# Reading a nanobody interface on an acyl-CoA thioesterase

The target was an acyl-CoA thioesterase from a Planctomycetota bacterium, or possibly one domain of it. The binder was a nanobody (VHH) of 123 residues.

Target sequence: MTSIFEHAVEVRAADIDVLGHVNNVVYVQWMQNAAYAHSAALGWTLERYMELGAGWVARLHQIEYLQPAFEGDRVLVMTWVADMKKVTSTRRYRMVRFDPPLADAQGIIDPAAPERQTVLAVAHTTWAFIDYKRGTPMRIPAEMAKDFPMITDL

Starting nanobody: QVQLQESGGGLVQAGGSLRLSCAASGQTFSTYHMGWFRQAPGKEREFVALILASNGKTYYADSVQGRFTISRDNAETTVYLQMNSLKPEDTAVYYCAAIDESLAAGPFDTQYWGQGTQVTVSS

Computed backbone of the complex, before any changes:
């Protein structure tokens, strides 16, 4: 339990805006889905949050859009927890597309070459831990904090 | 993935009962947590009830606890809300909701919504 969580996405026609590339708002959906999938994989599921009566609510998303994405692209959302404070946590993301290996000057692709990763966006989210009934921040439980590995120097 | 259609709304006298149904179509109904939300005119959409895919456990808003019962039928791909002892303040549009088990941190993280069905409780 030491690494970046990876969440695969295939870009669909519905994700494409009138300009012919993925709508910037779709990146937010990918980020939230990856964060929730990571939580569930660590055993913090909807059931567990409902039993607790509290859970994460996004307060801030910051996204730097570096390259466009297109229908049919295979996207990997890489995500990790960068910090965990008393009532908030920062989650970071790197979103990449898989591209085929480059051909040489003669147009030849080495069949053993791995796919390339093109960075589409980098981002972070500030998550607040919210008591569902009151709608106000509450302290992150120690049991939860210990279940989420952090990568602070990335 | 999933399409949701509610039915069973209507006009009912206070103290009466009504049963809402939500038919689901699409893939993997059995892996979705299912819920009901409602929205009264001029108010925000609020949580009513949730039934988990994994173990069938149910959760209710305080305002409906003991009066409403959520259930699901995976063979018919349908979720129900039995509403008893209805009050005028239960008047709202009721929305069926589907939540992917792996993608939700809370009841407000619903991925799929139905079109809604009107429930009106007269005094």
């Amino acid at each position: 339990m030491t690494s970046i969580f990876e969440h695969a996405v295939e870009v669909r026609a519905a994700d494409i805006d009138v300009l012919g590339h993925v709508n910037n708002v779709v990146y937010v959906q990918w980020m939230q889905n990856a964060a929730y999938a990571h939580s569930a994989a660590l055993g913090w599921t909807l059931e567990r949050y409902m039993e607790l009566g509290a859970g994460w609510v996004a307060r801030l998303h910051q996204i730097e859009y570096l390259q466009p994405a297109f229908e049919g692209d295979r996207v990997l959302v890489m995500t990790w927890v960068a910090d965990m404070k008393k009532v908030t946590s920062t989650r970071r993301y790197r979103m990449v597309r898989f591209d085929p290996p480059l051909a040489d000057a003669q147009g030849i692709i080495d069949p053993a070459a791995p796919e390339r990763q093109t960075v589409l966006a980098v981002a972070h989210t500030t998550w607040a831990f919210i008591d569902y009934k009151r709608g106000t921040p509450m302290r992150i439980p120690a049991e939860m904090a210990k279940d989420f590995p952090m990568i602070t120097d990335l | 993935q999933v399409q949701l259609q509610e039915s069973g709304g209507g006009l009912v006298q206070a103290g009466g009962s009504l049963r809402l149904s939500c038919a689901a179509s699409g893939q993997t109904f059995s892996t979705y947590h299912m819920g009901w939300f409602r929205q009264a005119p001029g108010k925000e959409r609020e949580f009513v009830a949730l039934i988990l895919a994994s173990n069938g456990k149910t959760y209710y808003a305080d305002s409906v606890q003991g009066r409403f019962t959520i259930s699901r039928d995976n063979a018919e791909t349908t979720v129900y809300l039995q509403m008893n002892s209805l009050k005028p303040e239960d008047t709202a549009v009721y929305y069926c909701a589907a939540i992917d088990e792996s993608l939700a941190a809370g009841p407000f993280d619903t991925q799929y919504w139905g079109q809604g069905t009107q429930v009106t409780v007269s005094s």

All structures and binding effects described here were predicted by computer, not measured in a laboratory. Residues are numbered sequentially along each chain, without an antibody numbering scheme.

The starting design sat on a largely helical face of the target. Its His33 (CDR1), Phe47 (framework), Leu50 and Leu52 (CDR2) gathered around target Leu46 and Met50. Nearby, binder Asn55, Lys57 and Tyr59 made polar contacts with target Glu47 and Glu51, while framework Asp62 formed a salt bridge with target Lys133. CDR3 lay across target Asn33, Tyr36, Tyr49, Met50 and Tyr132.

Each candidate carried one swap in the binder and was compared with the parent, meaning the best design up to that point.

## 1. Glu101Ser

Glu101, in CDR3, had no lasting contact with the target. With serine there, the binder's predicted hold was much stronger, and this candidate became the parent.

Ser101 made no steady contact either, but its neighbours gained some. Binder Leu103 reached target Ala37, while Ala104 met target Thr45 and formed a backbone-to-backbone hydrogen bond with target Tyr36. Removing a long, charged side chain may have let the loop settle closer.

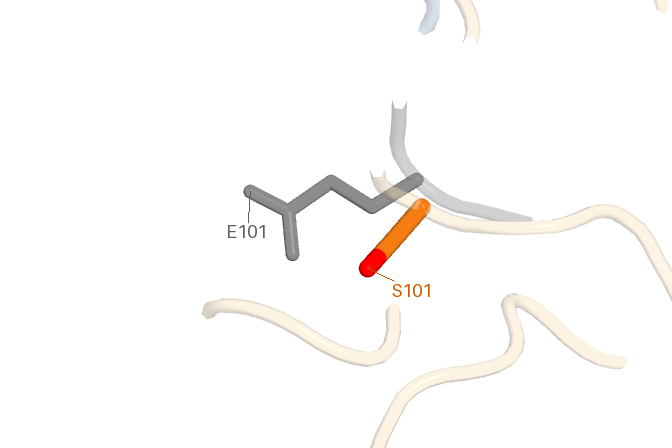
Glu101Ser, with the old side chain gray and the new one orange; target residues are blue in close-ups, but none is near enough to appear here. Here and below, any dashes link polar atoms that lie close in one sampled model; the discussion ignores those that don't recur across predictions.

## 2. Ala105Val

Ala105, in CDR3, rested against target Tyr36. The valine variant's engagement with the target was predicted to fade sharply, so alanine stayed.

Valine still touched Tyr36, and binder Ile99 picked up target Leu46. The contacts alone did not explain the loss, but a larger side chain may have crowded a close fit.

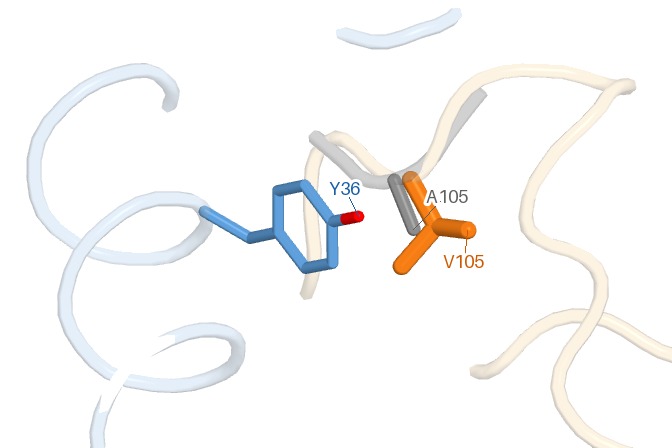
Ala105Val beside target Tyr36.

## 3. Thr28Ser

This candidate changed Thr28, a CDR1 residue with no steady target contact. Computed binding was essentially unaffected, and the parent was kept.

Serine also stayed clear of the target. Losing a methyl group away from the interface apparently mattered little.

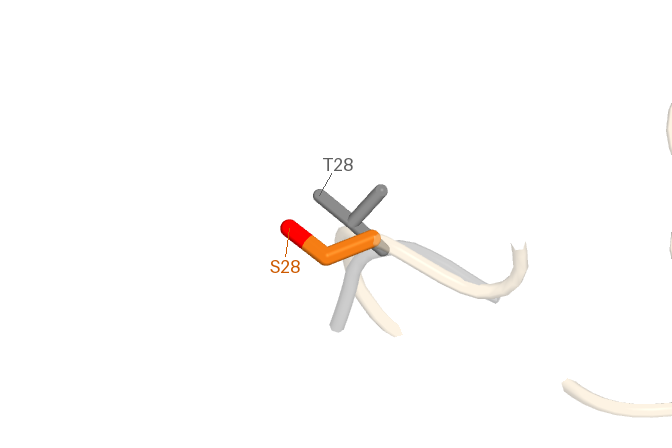
Thr28Ser, with no target residue close enough to draw.

## 4. Met34Val

Met34, also in CDR1, did not engage the target. Against the parent, the valine candidate was predicted to be about equivalent, and it was not adopted.

Val34 made no steady contact either. This position usually points into a nanobody's core, which seemed to tolerate a shorter hydrophobic residue.

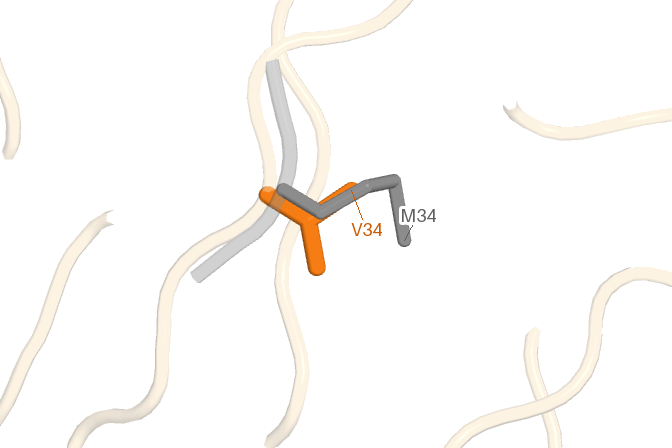
Met34Val, with no target residue within drawing range.

## 5. Thr110Phe

Thr110, in CDR3, had no persistent contact with the target. Phenylalanine at this position favored binding in the prediction, and the swap joined Glu101Ser in the parent.

The new ring lay against target Leu46. It probably reached nonpolar surface that the short, polar threonine could not cover.

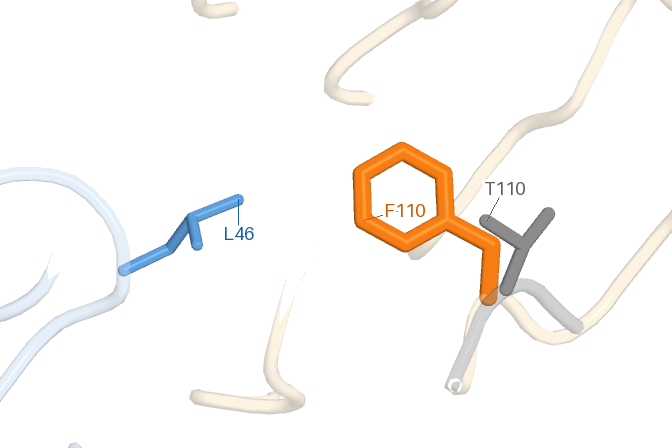
Thr110Phe beside target Leu46.

## 6. Ala105Leu

Binder Ala105, still against target Tyr36, was swapped for leucine. The modelled hold on the target was far weaker, and the swap was dropped.

Leucine touched target Tyr36, Tyr49 and Trp127, and binder Ala104 gained target Leu46. However, Ala104 lost its backbone hydrogen bond to Tyr36 and its contact with target Ala40, while binder Leu103 left target Ala37. Together with the valine result, this suggested that position 105 had little spare room: a larger residue could touch more while seating the loop less well.

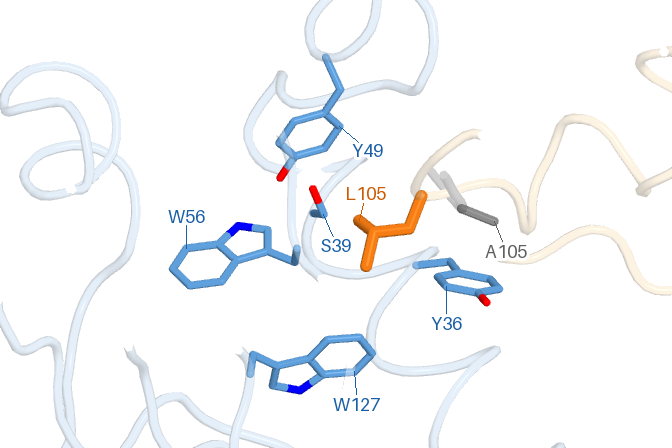
Ala105Leu among target Tyr36, Ser39, Tyr49, Trp56 and Trp127.

## 7. Ile99Trp

Ile99, in CDR3, only grazed target Leu46. With tryptophan, predicted engagement fell steeply, and the parent stood.

No reliable pose emerged, so the new contacts could not be read. The bulky indole may have had no room among the binder residues already surrounding Leu46.

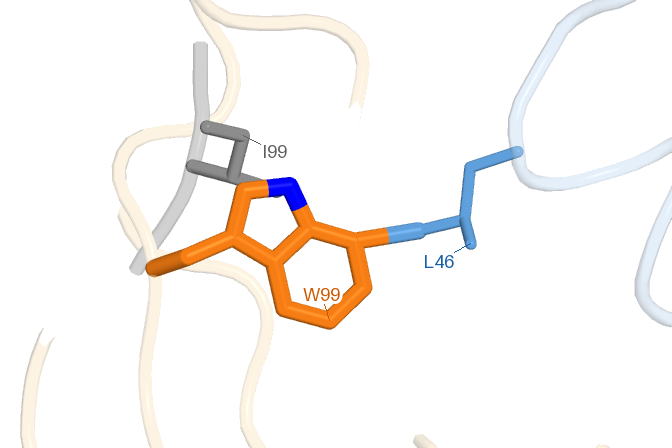
Ile99Trp near target Leu46.

## 8. Leu52His

Here the swap fell on CDR2 Leu52, which lay against target Leu46 and Glu47. Predicted binding was greatly diminished, and leucine was retained.

The variant could not be placed on the target with confidence. A flat, polar imidazole was probably a poor substitute for leucine's aliphatic shape beside Leu46.

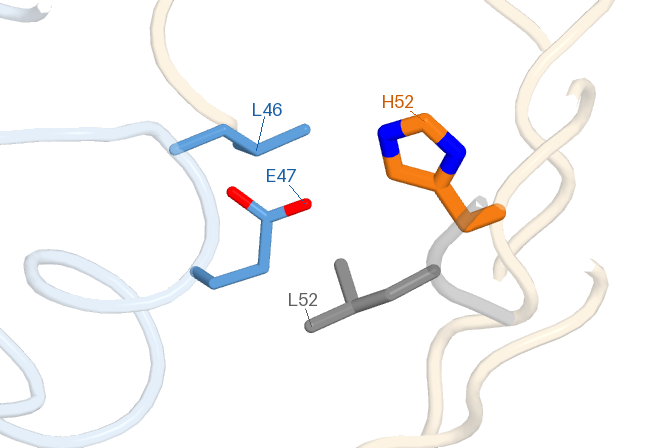
Leu52His with target Leu46 and Glu47.

## 9. His33Tyr

The binder's His33, in CDR1, contacted target Leu46. Compared with the parent, the tyrosine candidate was computed to be much weaker and was set aside.

Its binding position was uncertain, leaving the cause unclear. Both residues are aromatic, but tyrosine is longer and may have overfilled the space.

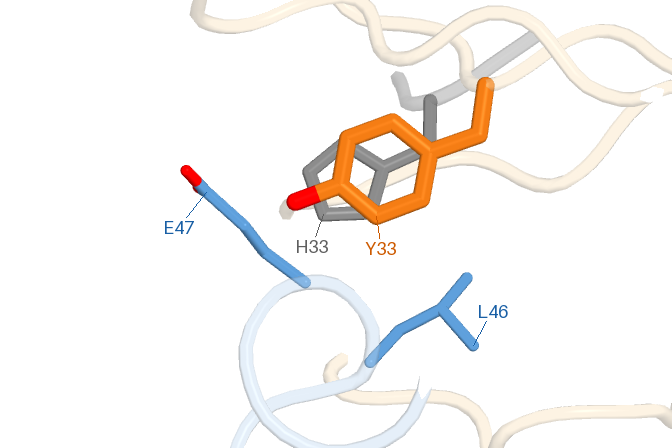
His33Tyr with target Leu46 and Glu47.

## 10. Leu52Val

Binder Leu52, which touched target Leu46 and Glu47, was next shortened to valine. This disfavored binding in the model, so the parent was unchanged.

Valine lost Leu46 and merely brushed Glu47. Read alongside the milder effect of shortening and the severe effect of histidine, the contacts suggested that this position needed both nonpolar character and leucine's reach.

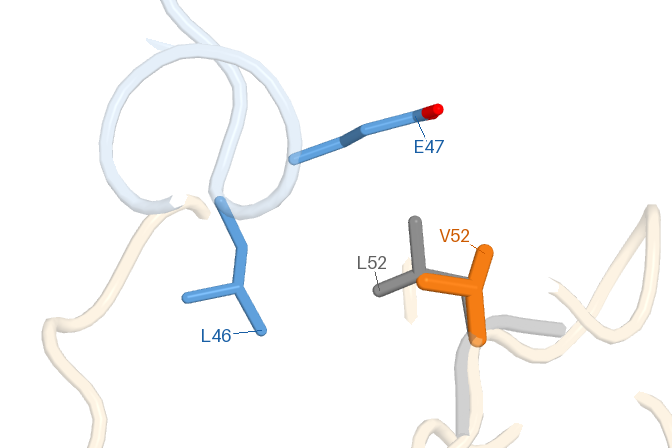
Leu52Val beside target Leu46 and Glu47.

## 11. Leu50Ala

Leu50, in CDR2, spanned target Leu46 and Met50. In the alanine variant, the predicted hold was far weaker, and the swap was not kept.

Alanine made only faint contact with Met50, and the pose shifted. New contacts appeared, including binder Phe108 with target Ile130, but binder Leu103 lost target Ala37, and Ala104 lost target Tyr49 and its backbone hydrogen bond to Tyr36. Leu50 therefore seemed to fill space that kept the whole binder in register.

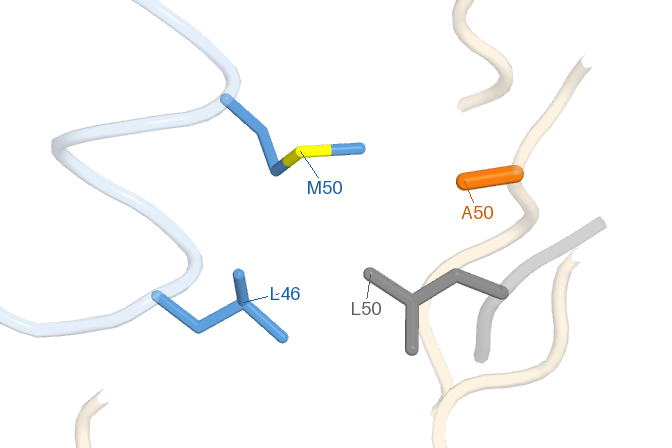
Leu50Ala with target Leu46 and Met50.

## 12. Leu103Ile

Leu103, in CDR3, nestled against target Asn33, Tyr36 and Ala37. The isoleucine variant's engagement was predicted to drop markedly, so leucine remained.

Isoleucine only skimmed Asn33 and Tyr36 and missed Ala37. The two residues are isomers, but isoleucine branches nearer the backbone, which likely put its bulk in the wrong place for this helix.

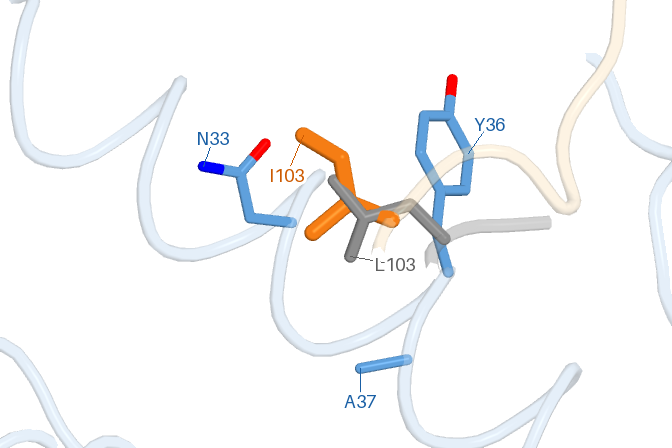
Leu103Ile against target Asn33, Tyr36 and Ala37.

## 13. Met34Val

Met34, still without a steady target contact, was again swapped for valine, now in a parent carrying Glu101Ser + Thr110Phe. Predicted binding was enhanced, and this candidate became the parent.

Val34 did not touch the target, and binder Asp109 lost both its hydrogen bond and its packing with target Tyr36, so the contacts did not explain the gain. The swap had been neutral before Thr110Phe was present, hinting at an indirect effect that depended on the surrounding sequence.

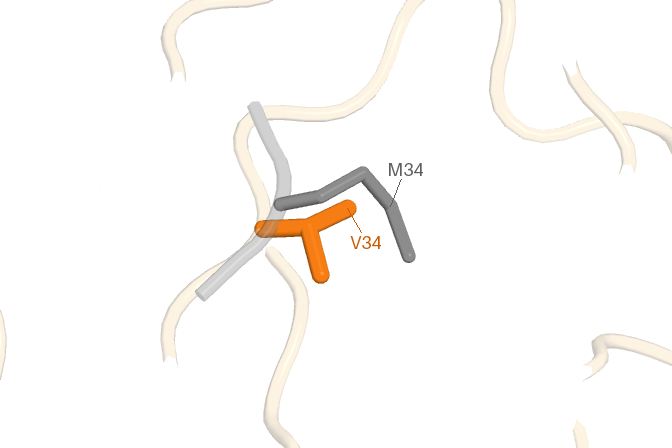
Met34Val, with no target residue near enough to be shown.

## 14. Pro107Gln

Pro107, in CDR3, sat against target Met50 and Tyr132. Relative to the parent, the glutamine candidate was modelled as weaker and was passed over.

Glutamine kept Tyr132 but lost Met50, and binder Leu52 slipped off target Leu46, although binder Asp109 regained target Tyr36. Proline probably supplied both a nonpolar surface for Met50 and stiffness for the loop.

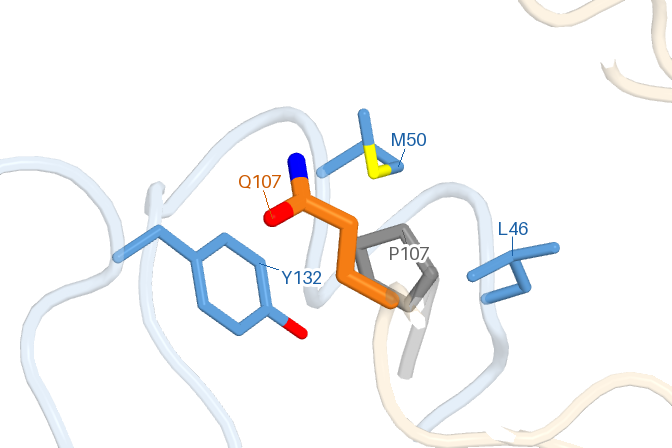
Pro107Gln with target Leu46, Met50 and Tyr132.

## 15. Asn55Leu

Asn55, in CDR2, hydrogen-bonded to target Glu47. Leucine here worked against binding in the prediction, and asparagine was kept.

Leu55 found no steady contact, and the return of binder Asp109's hydrogen bond to target Tyr36 evidently did not compensate. Leucine is similar in size to asparagine, but its side chain cannot donate a hydrogen bond to a carboxylate.

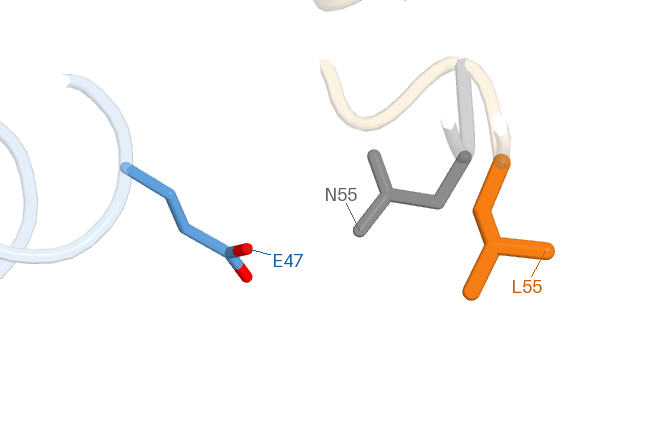
Asn55Leu near target Glu47.

## 16. Tyr59Arg

Tyr59, in CDR2, lay across target Met50 and Glu51 and hydrogen-bonded to the latter. With arginine, the computed hold was much weaker, and the parent stayed.

The prediction yielded no dependable pose. Arginine could in principle pair with Glu51, but its flexible chain probably could not replace a ring that covered Met50 while positioning a hydroxyl.

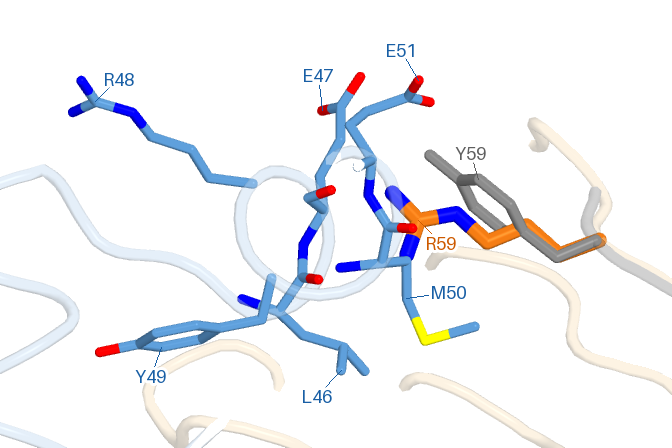
Tyr59Arg laid onto the parent's pose, with target residues Leu46 through Glu51.

## The resulting design

The best design carried Met34Val + Glu101Ser + Thr110Phe. It was predicted to bind far better than the start, with a confidently modelled interface. Of the three new side chains, only Phe110 touched the target.

Final nanobody: QVQLQESGGGLVQAGGSLRLSCAASGQTFSTYHVGWFRQAPGKEREFVALILASNGKTYYADSVQGRFTISRDNAETTVYLQMNSLKPEDTAVYYCAAIDSSLAAGPFDFQYWGQGTQVTVSS

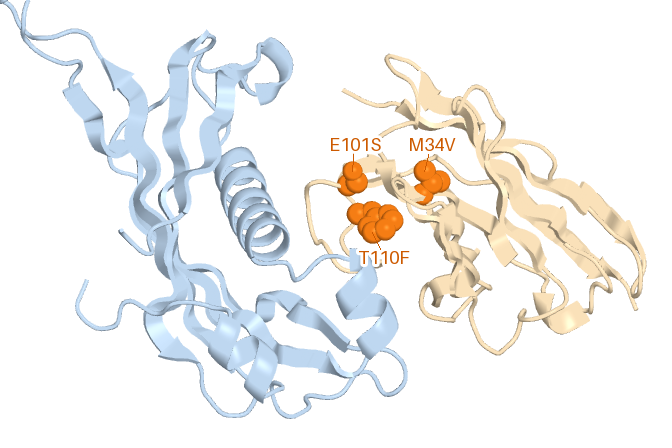
The final complex, with the target pale blue, the binder pale orange and the side chains that differ from the start as orange spheres.

## What this target asks of a binder

The predictions favored closely fitted cover over target Leu46 and Met50. That meant leucines at binder positions 50 and 52, histidine at 33, proline at 107 and phenylalanine at 110. Beside this patch, target Glu47 and Glu51 suited hydrogen-bond donors, namely binder Asn55 and Tyr59. Binder Lys57 paired with both glutamates and Asp62 with target Lys133, although neither salt bridge was tested by a swap.

Along the target helix bearing Asn33, Tyr36 and Ala37, the predictions favored leucine at binder position 103 and a small alanine at 105, with Ala104's backbone bonded to that of Tyr36. Without direct contact, they preferred serine at 101 and, once Phe110 was present, valine at 34.

They disfavored extra bulk at binder positions 33, 99 and 105, shorter side chains at 50 and 52, altered branching at 103, polar replacements at 52 and 107, and the loss of Asn55's amide or Tyr59's ring.